# A nanobody against holo-[acyl-carrier-protein] synthase

A glutamate on one of the target's helices marks this site: in the starting model, all three binding loops of the nanobody (CDR1, CDR2 and CDR3) reach it. The target is bacterial holo-[acyl-carrier-protein] synthase, which attaches phosphopantetheine to acyl carrier protein. All structures and binding outcomes here are computed predictions, with no experimental measurement behind them.

Target sequence: MLHITGRVRGVGTDIVALQRIAEVCERHPRFPHRILTDAEYAYCQQGKKSFLQHLAGRFAAKEAIIKALGHKVPWRDMEILNHPSGQPYVNLTGEAAERAQGGKIHVSIAHEPTFAIAVAIWEGE

Starting nanobody: EVQLVESGGGLVQPGGSLRLSCAASGFNISNYFMSWVRQAPGKGLEWIGRILNAELIKYNPSLKSLVTISRDNSKNTLYLQMNSLRAEDTATYYCATLIFTPKGPAMYYWGQGTTVTVSS

This is the structural model for those sequences.
Amino acid sequence: MLHITGRVRGVGTDIVALQRIAEVCERHPRFPHRILTDAEYAYCQQGKKSFLQHLAGRFAAKEAIIKALGHKVPWRDMEILNHPSGQPYVNLTGEAAERAQGGKIHVSIAHEPTFAIAVAIWEGE
Amino acid sequence: EVQLVESGGGLVQPGGSLRLSCAASGFNISNYFMSWVRQAPGKGLEWIGRILNAELIKYNPSLKSLVTISRDNSKNTLYLQMNSLRAEDTATYYCATLIFTPKGPAMYYWGQGTTVTVSS
Repeated sequence: MLHITGRVRGVGTDIVALQRIAEVCERHPRFPHRILTDAEYAYCQQGKKSFLQHLAGRFAAKEAIIKALGHKVPWRDMEILNHPSGQPYVNLTGEAAERAQGGKIHVSIAHEPTFAIAVAIWEGE
Repeated sequence: EVQLVESGGGLVQPGGSLRLSCAASGFNISNYFMSWVRQAPGKGLEWIGRILNAELIKYNPSLKSLVTISRDNSKNTLYLQMNSLRAEDTATYYCATLIFTPKGPAMYYWGQGTTVTVSS
């Protein structure tokens, strides 16, 4: 459940085709590690969704976060994990944390068999 | 251990049809994308297509009308149906998959191949 108590400072959305992510992984075998933190990688190996579906969702979510912040930040500065309920949450470090200026990032991720979609909301203090 | 074993190759006449199989073990094919690739004698590798799931199958545009990729998750087996075969379809056919690893690059695993010869 999304809870916002501060000002909304940015919103971003992204959609990504799973086929495109598959093609990138084929050309760049280290791509998943460039996008995901170690904790995210371990999570993507679990559950009912394939690794590729999880990766596509995180990629879309991180693109949405970049759009919400309005600045390119390192992929691994954004860590998207899940509560036991399955609801995602975002941990920011490094440059991503600096750009968020003490605020919070909320994400929502949806999957279909052929694509993933994500929304990110940047909440100010 | 990841293992892929192709079968169903052989001699077929021009205009004929053939179905190749790729039996997978050591992993669940429903969790990975699976590809078919072929190599004609003296030529480089030619990508045929890839299946990610029942709703996401991509084909080499030059082969799209001639081939159908499918899979049976209960048998952990990938299929390649080929129709209207021509001499230029003579090749060794391989199935392949990209396995994501926790510490290193994603790794392709290949079968040993099955040979299709199209000859009158």

Residues are numbered sequentially along each chain, not by an antibody scheme. Every change is in the binder, and each round is built on and compared with the current lead, initially the starting nanobody.

## CDR3 and the surface around target Pro29 and Pro32

Round 1, p.Ala106Met, is disfavored by the calculation. Binder Ala106 rests against target Pro29, and their backbones share a hydrogen bond. With methionine, the nanobody cannot be placed reliably. Backbones this close probably leave little room for a long side chain.

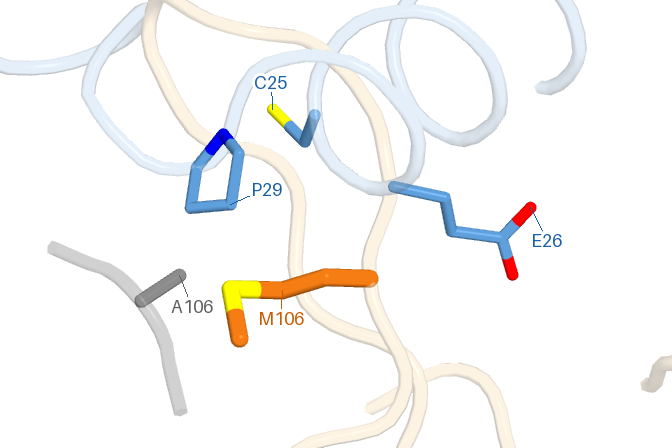
p.Ala106Met laid onto the earlier pose, with the old side chain gray, the new one orange and target Cys25, Glu26 and Pro29 blue. In every panel, a dashed line is a polar contact in that particular model; the description keeps to bonds found in a majority of the models.

Round 2 combines p.Phe100Val + p.Pro102Val, and the calculation strongly disfavors the pair. Binder Phe100 lies against target Cys25, Pro32 and Phe51, with a backbone hydrogen bond to target Gln45. Binder Pro102 only grazes target His33, Tyr41 and Gln45. The variant has no dependable pose, and this round cannot separate the changes.

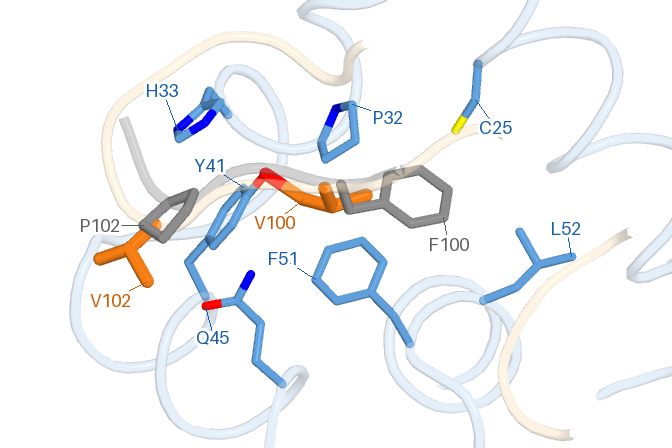
p.Phe100Val + p.Pro102Val with target Cys25, Pro32, His33, Tyr41, Gln45 and Phe51.

In round 3, p.Phe100Val alone is strongly disfavored. Again no trustworthy complex emerges, so replacing the phenylalanine is enough to cause a large setback. Valine is also hydrophobic, but is presumably too short to span target Cys25, Pro32 and Phe51 as the ring does.

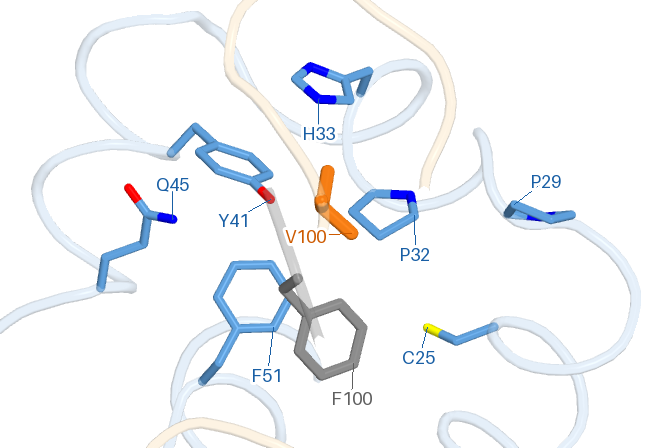
p.Phe100Val among target Cys25, Pro32, Gln45 and Phe51.

Round 4 tries p.Ser35Gly + p.Ala106Thr, which the calculation heavily disfavors. Binder Ser35, in CDR1, scarcely reaches target Glu26, whereas Ala106 sits directly on target Pro29. The variant's placement is too uncertain to show new contacts. Branched threonine may crowd the backbone hydrogen bond, or glycine may loosen the base of CDR1, but neither is tested alone.

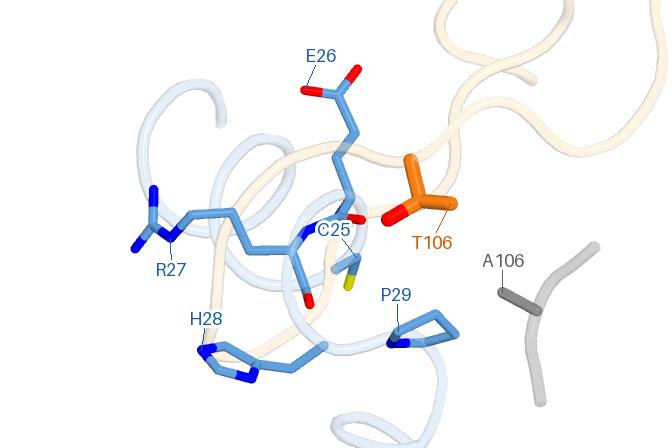
p.Ala106Thr laid onto the earlier pose, beside target Cys25 through Pro29.

## CDR1 and CDR3 near target Glu26 and Tyr41

Round 5 introduces p.Phe33Leu in CDR1, and the calculation favors it. The phenylalanine lies against target Ala22 and Glu26. Leucine keeps the Glu26 contact and reaches target Leu52, which the binder's own Leu52 releases. A smaller, more flexible hydrophobic side chain may fit better between these target helices. This variant becomes the current lead.

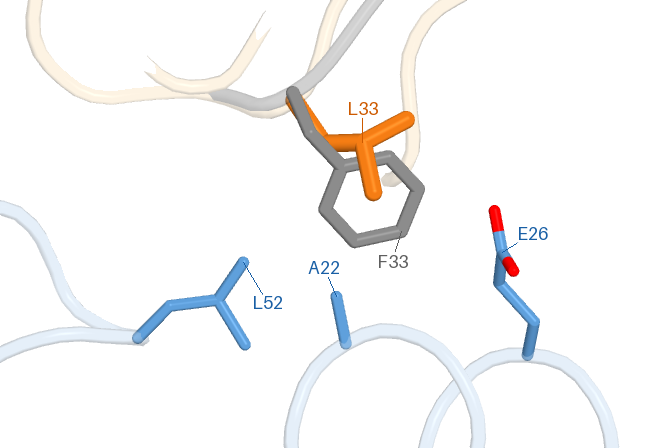
p.Phe33Leu beside target Ala22, Glu26 and Leu52.

Round 6, p.Thr101Val in CDR3, comes out about level and is not kept. Either residue hydrogen-bonds to target His33 and Tyr41 through its backbone, which suggests that the threonine hydroxyl adds little. Binder Leu52 loses a contact with target Ala22 at no evident cost.

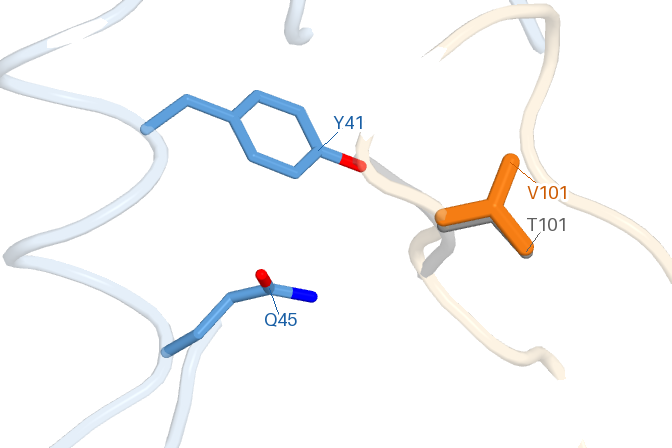
p.Thr101Val near target Tyr41 and Gln45.

Round 7 pairs p.Leu33Ile + p.Leu98Ile and is disfavored. Binder position 33 trades target Glu26 and Leu52 for Ala22. In CDR3, position 98 goes from brushing target Cys25 and Glu26 to resting on Glu26. Target Leu52 regains contact with binder Leu52 but loses binder Phe100, and binder Tyr108 loses its hydrogen bond to target Glu26. Isoleucine branches closer to the backbone than leucine, which may shift the packing at either position.

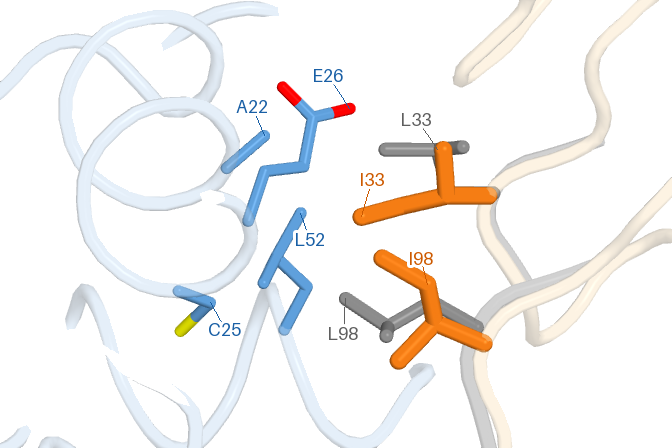
p.Leu33Ile + p.Leu98Ile with target Ala22, Cys25, Glu26 and Leu52.

In round 8, p.Pro102Leu is neither favored nor disfavored. The proline hardly meets target His33 and Tyr41, while leucine settles against target Tyr41, Ala42 and Gln45. Meanwhile, the hydrogen bond from binder Tyr108 to target Glu26 disappears. Gain and loss may cancel, or both may matter little. The current lead retains proline.

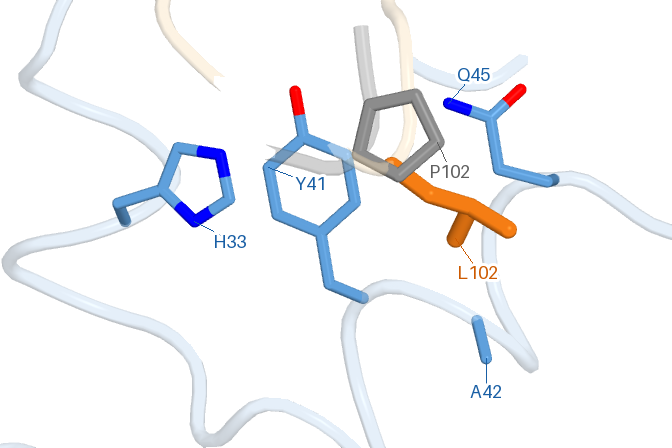
p.Pro102Leu alongside target His33, Tyr41, Ala42 and Gln45.

## Along the target helix from Leu18 to Glu26

Round 9 makes the CDR2 change p.Leu56His, which the calculation disfavors. Like leucine, histidine contacts target Gln19 and Thr114, and it adds a hydrogen bond to Gln19. Binder Arg50 also gains packing against target Glu23. However, binder Asn53 loses its hydrogen bond to the backbone of target Pro113, and binder Leu52 and Phe100 part from target Ala22 and Leu52, respectively. Accommodating the polar ring seems to cost more than its hydrogen bond returns.

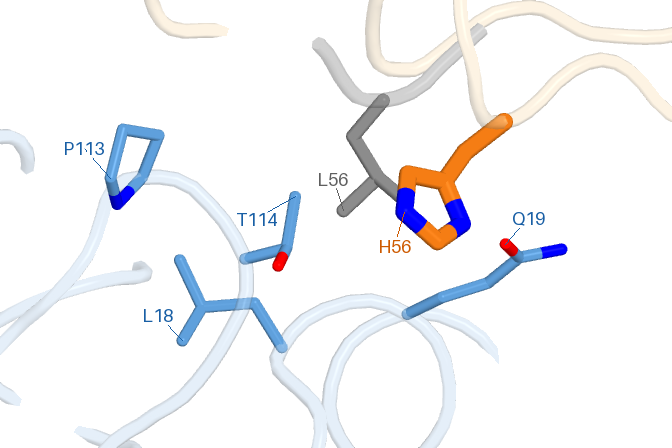
p.Leu56His among target Leu18, Gln19, Pro113 and Thr114.

Round 10 takes p.Leu98Ile by itself, and it is disfavored. Leucine's faint contact with target Cys25 and Glu26 gives way to no persistent contact, although binder Leu52 and Pro102 pick up target Leu52 and Gln45, respectively. Binder Tyr108 again loses its hydrogen bond to target Glu26, but round 8 tolerates that loss, so the contacts do not fully explain the result.

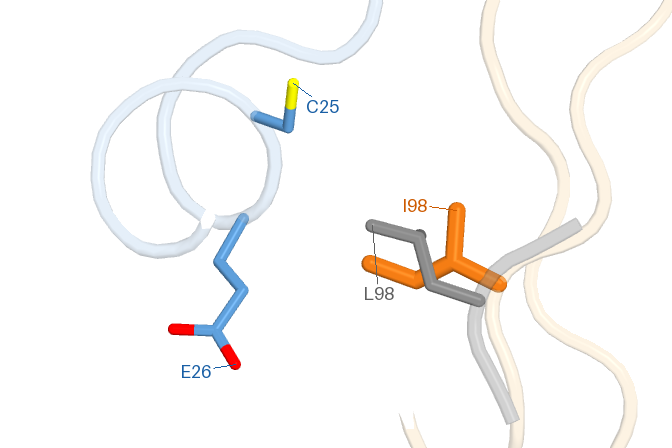
p.Leu98Ile next to target Cys25 and Glu26.

With p.Leu98Tyr, round 11 is strongly disfavored by the calculation. Leucine only skims target Cys25 and Glu26, yet tyrosine leaves the complex without a reliable arrangement. Together with the isoleucine result, this suggests that leucine's shape supports the base of CDR3 in a space that suits neither different branching nor a large ring.

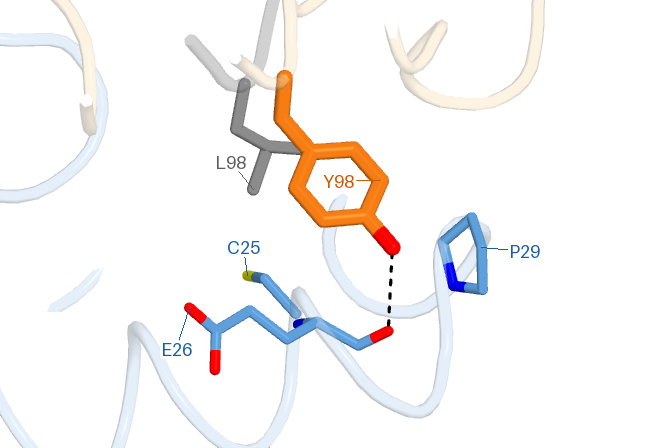
p.Leu98Tyr with target Cys25, Glu26 and Pro29.

## The edges near target Ser50 and His33

Round 12 brings p.Asn31Leu to CDR1 and is favored by the calculation. Asparagine contacts target Ser50, while leucine covers both Ser50 and the neighboring Lys49. Lysine has a hydrocarbon stem beneath its charge, so even this polar loop may offer useful surface to a nonpolar side chain. The current lead now carries Leu31 and Leu33.

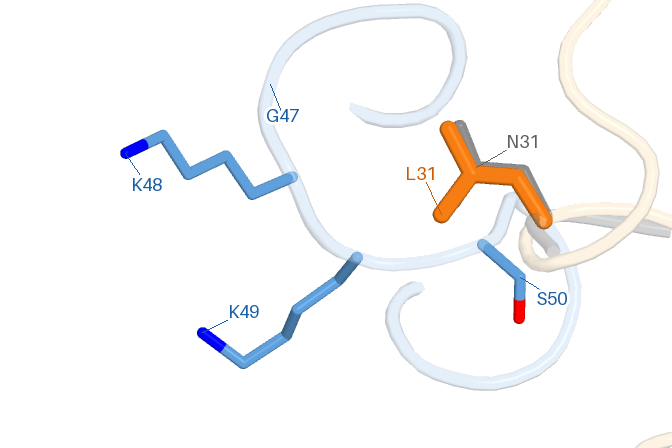
p.Asn31Leu beside target Gly47, Lys48, Lys49 and Ser50.

In round 13, p.Gly104Arg in CDR3 makes no appreciable difference. Arginine preserves glycine's backbone hydrogen bond to target His33 and adds no contact of its own. Binder Lys103 gains a salt bridge with target Asp38, and binder Pro102 meets target Tyr41 and Gln45, while binder Leu31 leaves target Lys49. The position apparently has room for a large side chain without benefiting from it, and glycine stays.

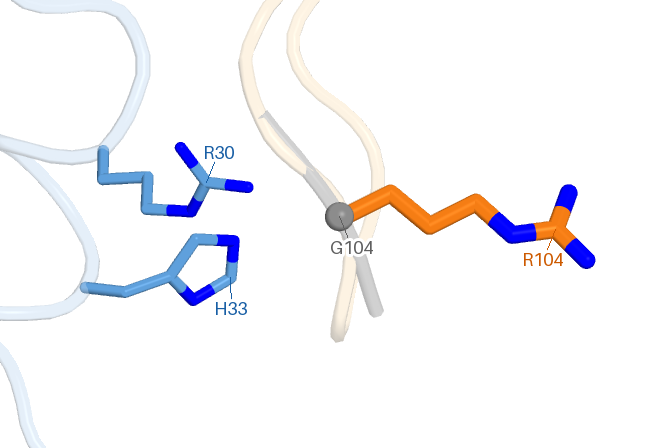
p.Gly104Arg near target Arg30 and His33.

## CDR2 at target Leu18 and the CDR3 backbone

Round 14 tests p.Leu52Tyr in CDR2, and the calculation disfavors it by a wide margin. The binder's leucine lightly touches target Leu18 and Leu52. Tyrosine instead lies against target Gln19 and Ala22, and binder Lys58 also meets Gln19. Binder Leu33 loses target Glu26 and Leu52, and the salt bridge between binder Arg50 and target Glu23 breaks. The bulky ring plausibly pushes its neighbors away from their partners.

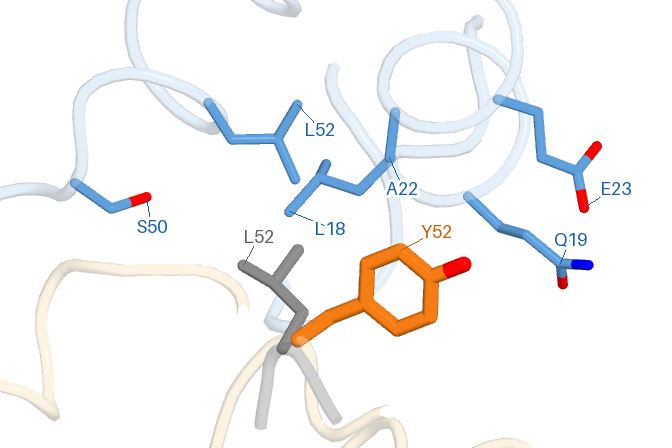
Binder p.Leu52Tyr with target Leu18, Gln19, Ala22, Glu23 and Leu52.

Round 15 joins p.Leu52Ile + p.Thr101Pro, a combination the calculation favors. Binder Ile52 makes a steady contact with target Leu18, which leucine only grazes. Binder Pro101 keeps the backbone hydrogen bond to target Tyr41 but not that to His33. Binder Leu31 leaves target Lys49, and binder Leu33 and Arg50 stop packing against target Glu26. Isoleucine may fit better and proline may stiffen CDR3 in a useful shape, but neither can be credited separately. Both are kept.

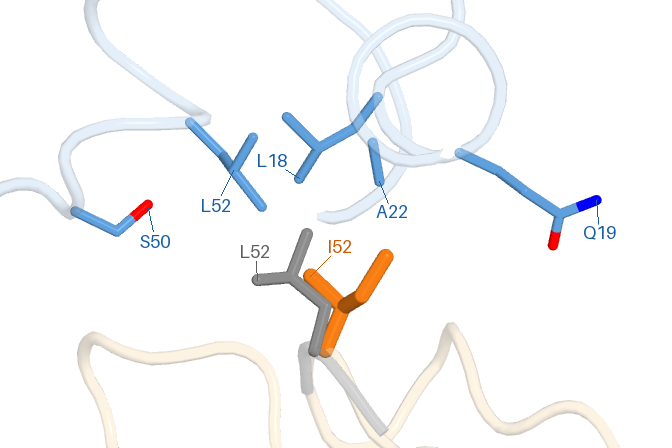
Binder p.Leu52Ile with target Leu18, Gln19, Ala22, Ser50 and Leu52.

## The whole interface

The best design overall carries p.Asn31Leu + p.Phe33Leu + p.Leu52Ile + p.Thr101Pro. The calculation strongly favors it over the start, and its interface is predicted with confidence.

Final nanobody: EVQLVESGGGLVQPGGSLRLSCAASGFNISLYLMSWVRQAPGKGLEWIGRIINAELIKYNPSLKSLVTISRDNSKNTLYLQMNSLRAEDTATYYCATLIFPPKGPAMYYWGQGTTVTVSS

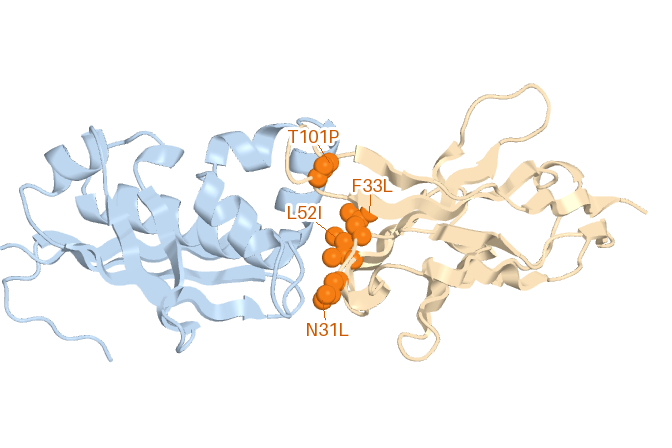
The final complex, with the target pale blue, the binder pale orange and side chains that differ from the start as orange spheres.

The predictions favor a binder anchored by an aromatic residue at position 100, where phenylalanine covers target Cys25, Pro32, Phe51 and Leu52. Around it, the backbone at binder positions 101, 104 and 106 hydrogen-bonds to target Tyr41, His33 and Pro29, respectively. Binder positions 101, 102 and 104 tolerate other side chains, while small alanine is preferred at 106 and leucine at 98.

In CDR1 and CDR2, the predictions favor medium-sized aliphatic residues: Leu31 at target Ser50, Leu33 at target Leu52, Leu56 at target Leu18, Gln19 and Thr114, and Ile52, tested only with Pro101, at target Leu18. The best model also retains salt bridges from binder Arg50 and Lys58 to target Glu23, and hydrogen bonds from binder Asn53 and Tyr108 to target Pro113 and Glu26, respectively, although no round varies those positions.

For predicted binding, the changes to avoid in the binder are shrinking Phe100, enlarging Ala106, isoleucine at 98, tyrosine at 52 or 98, and histidine at 56. Added contacts alone do not ensure a better prediction, so each new side chain is best judged together with what its neighbors gain and lose.